Mutating a helical minibinder against a DUF4426 protein

The target is a DUF4426 domain-containing protein from Gammaproteobacteria, with this sequence: MRKLSLMLKGVMILAVFLMQPAQAEQKKTLGNWDIHYIAFNSTFLTPDVARAANLSRNKTNAIINISVLDSQSQQAQQVVISGIARNLLGQQRELTFREIKDGDAIYYIAVMPFRNEEQFRFSLDIRQGNQRQQLNFDQKLYTE

Its binding site spans several strands and the helical turns and loops beside them. The starting binder is a helical protein of 63 residues: MSNIEKIKIYLEKRDDPKGYELLKNALKELLPDYSDEEIDEMIKEAKSLTGYIKLIAKIQQKQ

In silico complex, binder last:
Amino acid sequence: MRKLSLMLKGVMILAVFLMQPAQAEQKKTLGNWDIHYIAFNSTFLTPDVARAANLSRNKTNAIINISVLDSQSQQAQQVVISGIARNLLGQQRELTFREIKDGDAIYYIAVMPFRNEEQFRFSLDIRQGNQRQQLNFDQKLYTE
Amino acid sequence: MSNIEKIKIYLEKRDDPKGYELLKNALKELLPDYSDEEIDEMIKEAKSLTGYIKLIAKIQQKQ
């Protein structure tokens, strides 16, 4: 009994080390902010989720979702976001972000058209008062 | 029908017990490193927009 309980505790500790949540979430820490970012095909939204967020589902439209947390308190931050997405051919799309509150969470969502297997570099300017950060990330998008 | 398209359909039906089981099985196939309990928690958390976005991120990493 005692040896089995010790083995179970050892397995739990190992499982925690093998769980790497950063790999499941795209996040960058810039200044005092943890910035969570994702771009995905709008058809991943169910009708209920799309309706709640006032978003349309379209296999050639992507959703860009940004949330900004204070790195220490993890409290959601209200910010101003602007920027562009650029594909591999150098074509640019300006992004217009809308704020959405979900409980204590704050999201910034933009909608962007894309073609199957198109790759984008996102270049976003994020500001709050005197704080300013530049967020860059890449994403390849699929219409399926 | 691709595994991704199946997951999108099953997400719409997750409140039905059969739809939930289909969703769970498809997620286990896509995300074999997660336990049954972890998959159940992902589905439960996906009722909020926050949890839903996290689930999409995991699914998209497998494309």
């Amino acid at each position: 009994m005692r040896k089995l309980s010790l083995m179970l505790k050892g397995v739990m500790i190992l499982a925690v080390f093998l769980m790497q949540p950063a790999q499941a979430e795209q996040k960058k820490t810039l200044g005092n902010w943890d910035i969570h970012y994702i771009a995905f095909n709008s058809t991943f939204l169910t009708p209920d989720v799309a309706r709640a967020a006032n978003l349309s589902r379209n296999k050639t439209n992507a959703i860009i979702n940004i949330s900004v947390l204070d790195s220490q308190s993890q409290q959601a931050q209200q910010v101003v976001i602007s920027g562009i997405a650029r594909n591999l051919l150098g074509q640019q799309r300006e992004l217009t972000f809308r704020e959405i509150k979900d409980g204590d969470a704050i999201y910034y969502i933009a909608v962007m058209p894309f073609r199957n297997e198109e790759q984008f570099r996102f270049s976003l300017d994020i500001r709050q008062g005197n704080q300013r950060q530049q967020l860059n990330f890449d994403q390849k998008l699929y219409t399926e | 029908m691709s595994n991704i398209e199946k997951i999108k359909i099953y997400l719409e039906k997750r409140d039905d017990p059969k739809g939930y089981e289909l969703l769970k099985n498809a997620l286990k196939e896509l995300l074999p490193d997660y336990s049954d309990e972890e998959i159940d928690e992902m589905i439960k958390e996906a009722k909020s927009l926050t949890g839903y976005i996290k689930l999409i991120a995991k699914i998209q990493q497998k494309q």

On the target, Phe40, Phe44, Leu45, Val49 and Tyr107 form a largely hydrophobic surface, accompanied by polar Thr46 and charged Asp48, Arg57, Asp102 and Glu144. The binder initially meets this site with helices 1 and 4. All structures here are predicted, and every binding outcome is computed from their interfaces rather than measured. Each variant is compared with its parent, the best design so far, and its mutations are carried forward only if it improves on that parent.

The first variant changes binder Glu12 to Asp and Thr50 to Glu, and predicted affinity falls sharply. In the parent, Glu12 on helix 1 forms a salt bridge with target Arg57, while Thr50 on helix 4 hydrogen bonds to target Tyr107. The variant cannot be placed reliably on the target. A new negative charge near target Asp102 may be unfavorable, but its effect cannot be separated from that of shortening residue 12.

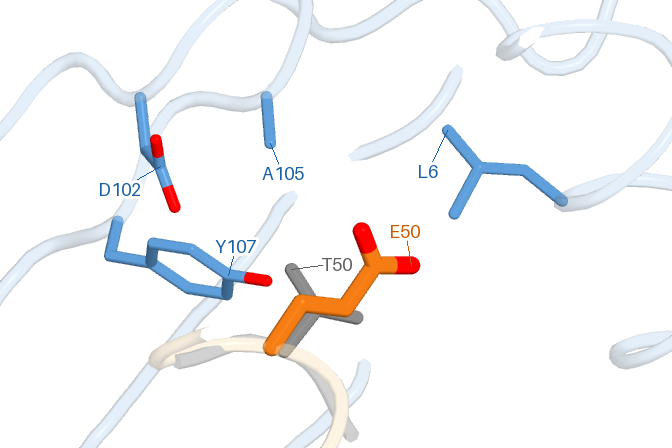
Binder Thr50 to Glu, with the old side chain in gray, the new one in orange, and target residues including Asp102 and Tyr107 in blue. Here and below, any dashes link polar atoms that lie close in one sampled model; the discussion ignores those that don't recur across predictions.

Mutating Arg14 to Lys and Leu31 to Phe, both in binder loops, lowers predicted affinity. Arg14 only grazes target Thr46 in the parent, and Leu31 has no consistent contact. With the variant's binding geometry uncertain, the contacts do not explain the loss.

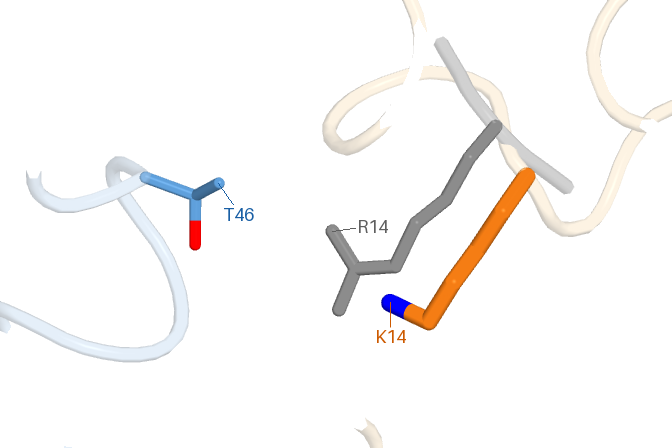
Binder Arg14 to Lys beside target Thr46.

With binder Ile9 changed to Lys and Ile56 to Thr, predicted affinity falls. Ile9 on helix 1 makes no lasting contact, whereas Ile56 on helix 4 rests against target Phe40 and Phe44. No dependable complex emerges for the variant. One plausible cost is placing threonine's hydroxyl against aromatic rings, which are poor substitutes for the water it would leave behind.

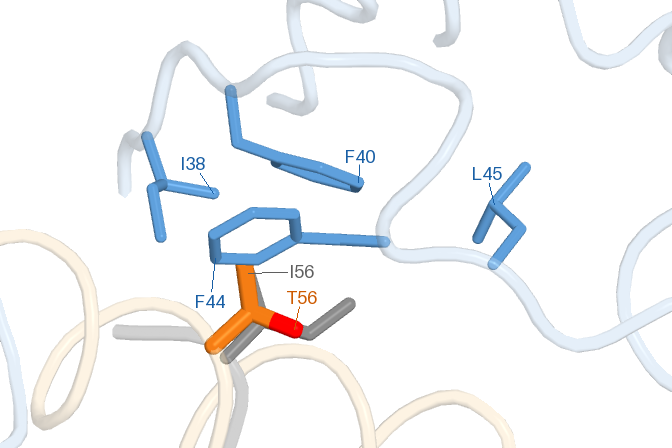
Binder Ile56 to Thr among target Ile38, Phe40, Phe44 and Leu45.

Changing binder Glu12 to Gln alone leaves predicted affinity about the same. The neutral amide keeps the contacts with target Thr46 and Pro47 but gives up the salt bridge to Arg57. That charge pair seems to contribute little, as is common where water competes for both partners.

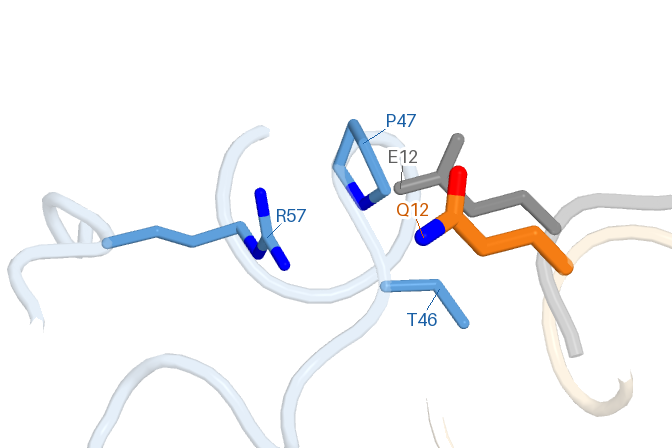
Binder Glu12 to Gln near target Thr46, Pro47 and Arg57.

The next variant combines Lys54 to Glu with Gln63 to Tyr, and the binder's predicted affinity drops. Lys54 on helix 4 has no regular partner on the target, while the terminal Gln63 lies against target Tyr142. The variant's placement is too uncertain to show whether the charge reversal or the larger terminal residue is responsible.

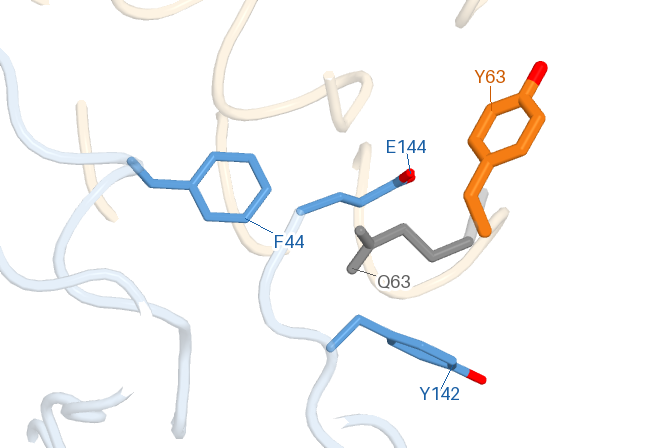
Binder Gln63 to Tyr, overlaid on the parent's pose, with target Phe44, Tyr142 and Glu144.

Replacing binder Leu49 with Phe raises predicted affinity sharply. At this helix 4 position, leucine touches target Tyr107 and makes a backbone hydrogen bond to Asp102. Phenylalanine loses that bond but reaches target Val49 and Ile109 as well as Tyr107. The broad ring probably fills this hydrophobic patch more completely, and the variant becomes the parent.

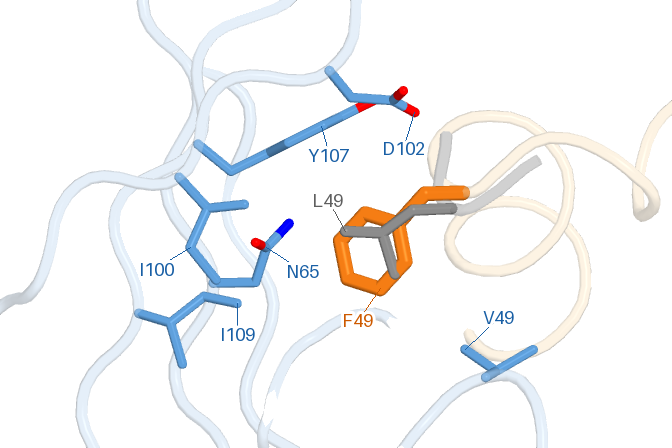
Binder Leu49 to Phe with target Val49, Asp102, Tyr107, Ile109 and their neighbors.

Three binder mutations come together next, Glu5 to Lys, Glu12 to His and Tyr52 to Leu, and predicted affinity rises. On helix 1, Lys5 removes a negative charge close to target Glu144, and His12 hydrogen bonds to target Arg57 in place of the salt bridge. On helix 4, Leu52 retains contact with target Leu45 and Val49 but loses tyrosine's hydrogen bonds to the target backbone. Relief of repulsion or an easier fit at position 52 could account for the gain. All three are carried forward.

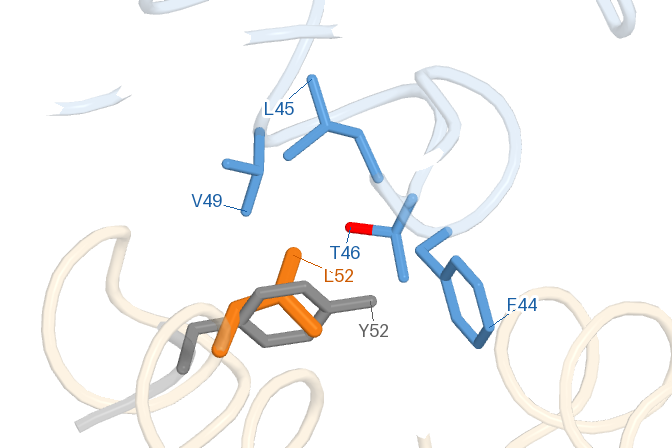
Binder Tyr52 to Leu facing target Phe44, Leu45, Thr46 and Val49.

When binder Ile59 becomes His, predicted affinity falls steeply. Isoleucine, near the end of helix 4, sits against target Phe44, and without it the binder has no reliable modelled position. This single mutation suggests that the polar imidazole is a poor replacement for an aliphatic side chain beside that ring.

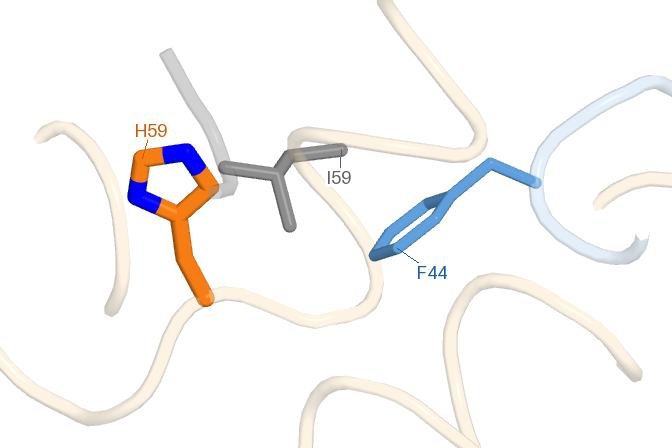
Binder Ile59 to His, superimposed on the parent's pose, beside target Phe44.

Mutating binder Ala46 to Gly and Leu52 back to Tyr brings a large fall in predicted affinity. Tyr52 recovers a hydrogen bond to the backbone of target Phe44, while Gly46 loses a faint contact with target Val49. Elsewhere, binder Arg14 loses the salt bridge it now makes with target Asp48, and binder Phe49 parts from target Ala53. Glycine may loosen helix 3, or the bulky tyrosine may shift the binder.

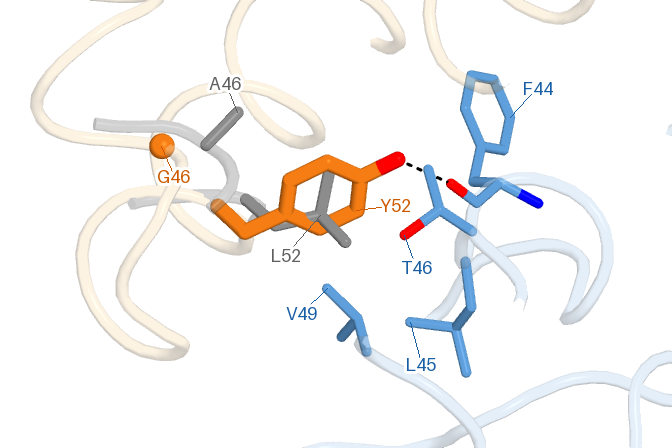
Binder Leu52 to Tyr and Ala46 to Gly with target Phe44, Leu45, Thr46 and Val49.

A binder carrying Lys8 to Val and Gln63 to Met shows a fall in predicted affinity. From helix 1, Lys8 hydrogen bonds to target Thr43 and the backbone of Glu144, whereas the short, nonpolar valine keeps only a contact with target Phe44. Met63 scarcely reaches target Tyr142. Binder Ile59 and Gln60 also lose their packing against target Phe44 and Phe40, respectively, so the cost may extend beyond the mutated sites.

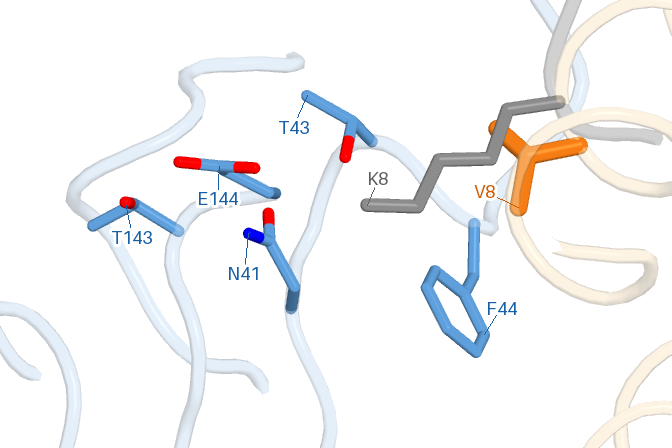
Binder Lys8 to Val near target residues including Thr43, Phe44 and Glu144.

Changing Ser2 to Lys and Arg14 to Phe in the binder's loops has little effect on predicted affinity. Neither residue at position 2 engages the target. Phe14 gives up the salt bridge with target Asp48 and only brushes Thr46, which suggests that this charge pair is also dispensable.

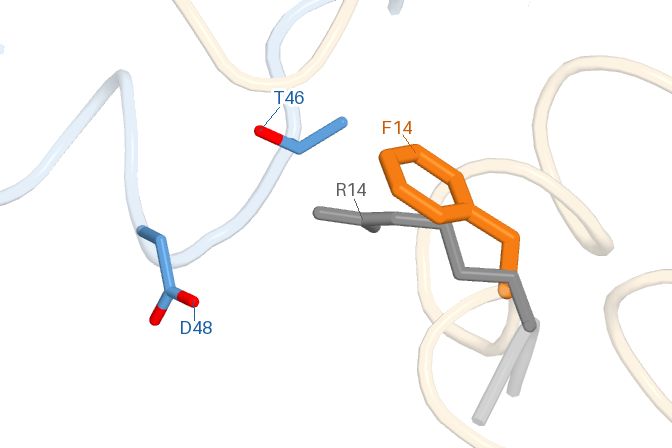
Binder Arg14 to Phe with target Thr46 and Asp48.

Pairing binder Arg14 to Tyr with Ile56 to Val raises predicted affinity. Tyr14 lies against target Thr46 and Pro47 and hydrogen bonds to Asp48, combining a packing surface with a hydroxyl that phenylalanine lacks. Val56 remains hydrophobic and preserves the contacts with target Ile38, Phe40 and Phe44. Binder Leu11 also gains contact with target Phe44, although binder Lys8 and Gln60 each lose a hydrogen bond. Neither mutation is tested alone, and both enter the parent.

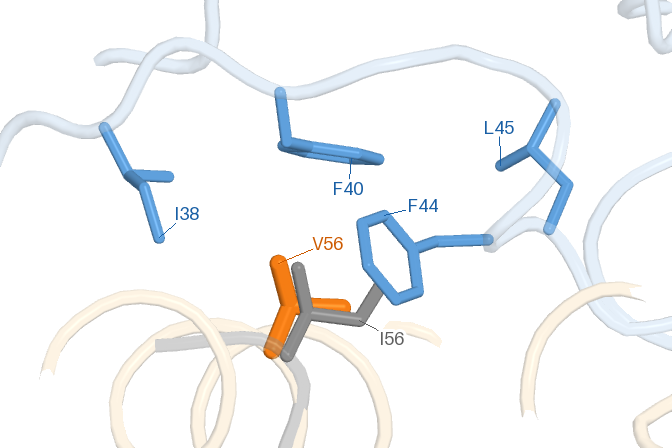
Binder Ile56 to Val among target Ile38, Phe40, Phe44 and Leu45.

With binder His12 changed to Ala and Leu52 to Asn, predicted affinity rises. Ala12 largely withdraws from target Pro47 and Arg57. Asn52 stays against target Leu45 and Val49 while adding hydrogen bonds to the backbone of Phe44 and Thr46 and to the Thr46 side chain. Binder Lys47 also forms a salt bridge with target Asp48. A compact amide may satisfy these backbone groups without tyrosine's bulk, though the paired mutations leave the credit unassigned. Both are kept.

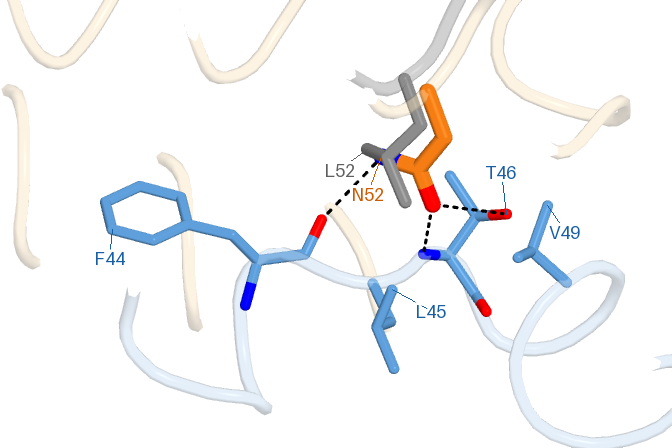
Binder Leu52 to Asn facing target Phe44, Leu45, Thr46 and Val49.

Mutating Phe49 to Ser and Ala57 to Val on binder helix 4 leaves predicted affinity essentially level. Of the ring's former partners, serine retains only target Tyr107, and binder Thr50 loses its hydrogen bonds to target Asp102. Val57 makes firmer contact with target Gln26. That may offer some compensation, but the contacts do not readily explain why losing the ring costs so little here.

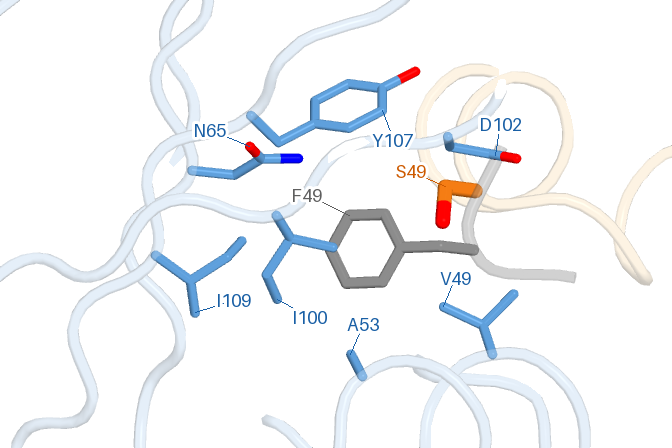
Binder Phe49 to Ser with target residues including Val49, Ile100, Tyr107 and Ile109.

When binder Ala12 becomes Thr and Phe49 becomes Ile, predicted affinity hardly moves. Thr12 meets target Pro47, and Ile49 keeps target Val49, Asp102 and Tyr107 within reach while losing Ala53, Ile100 and Ile109. By this stage the interface appears able to tolerate a smaller residue at position 49. The parent is retained.

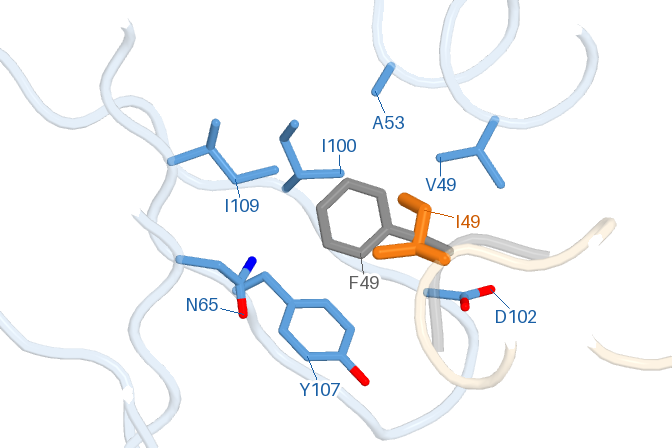
Binder Phe49 to Ile with target Val49, Asp102, Tyr107 and nearby residues.

Changing binder Ala12 to Glu leaves predicted affinity about where it was. The salt bridge with target Arg57 returns, yet restoring it makes no more difference than removing it with glutamine did. A visible charge pair need not add to predicted binding, and Ala12 stays.

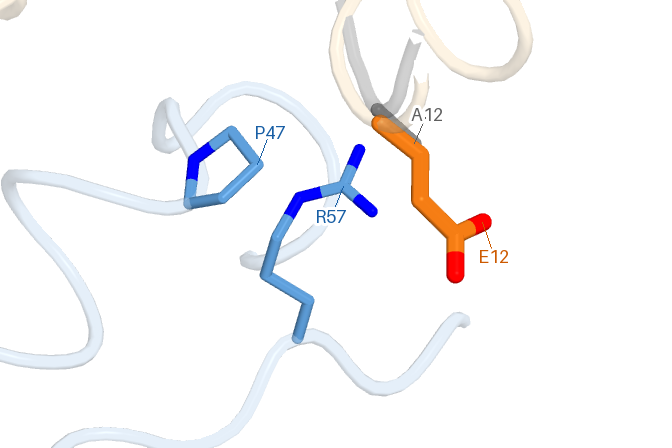
Binder Ala12 to Glu near target Pro47 and Arg57.

The best design overall carries Glu5 to Lys, Glu12 to Ala, Arg14 to Tyr, Leu49 to Phe, Tyr52 to Asn and Ile56 to Val. Its interface is modelled with confidence, and its predicted affinity is far above that of the starting binder. Its sequence is: MSNIKKIKIYLAKYDDPKGYELLKNALKELLPDYSDEEIDEMIKEAKSFTGNIKLVAKIQQKQ

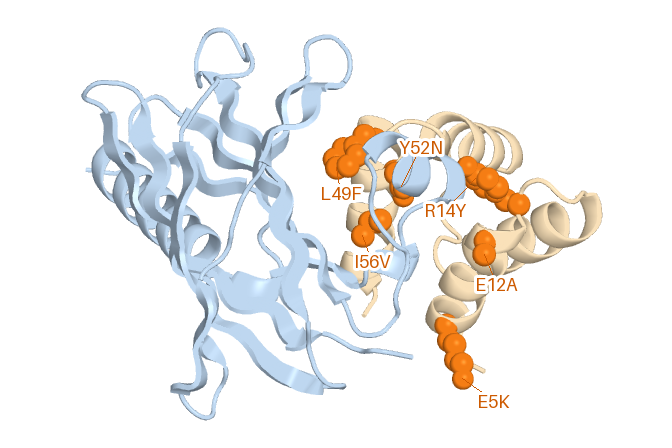
The final complex, with the target in pale blue, the binder in pale orange and side chains that differ from the start as orange spheres.

Against this target, the predictions favor hydrophobic cover for Phe40 and Phe44, supplied by binder Ile4, Leu11, Ile53, Val56 and Ile59. They favor phenylalanine over leucine at binder position 49, facing target Val49, Tyr107 and Ile109, although later paired variants tolerate smaller residues there.

Around this core, the favored designs use polar groups with specific partners. Binder Asn52 bonds to the target backbone at Phe44 and Thr46, binder Tyr14 to target Thr46 and Asp48, and binder Thr50 to target Asp102 and Tyr107. The long, positive side chains of binder Lys5 and Lys8 reach target Glu144. Binder position 12 is permissive and needs no salt bridge.

The clearest thing to avoid, by these predictions, is histidine in place of binder Ile59. Paired mutations give less direct warnings against glutamate at binder position 50, threonine at 56, valine at 8, and glycine at 46 combined with tyrosine at 52.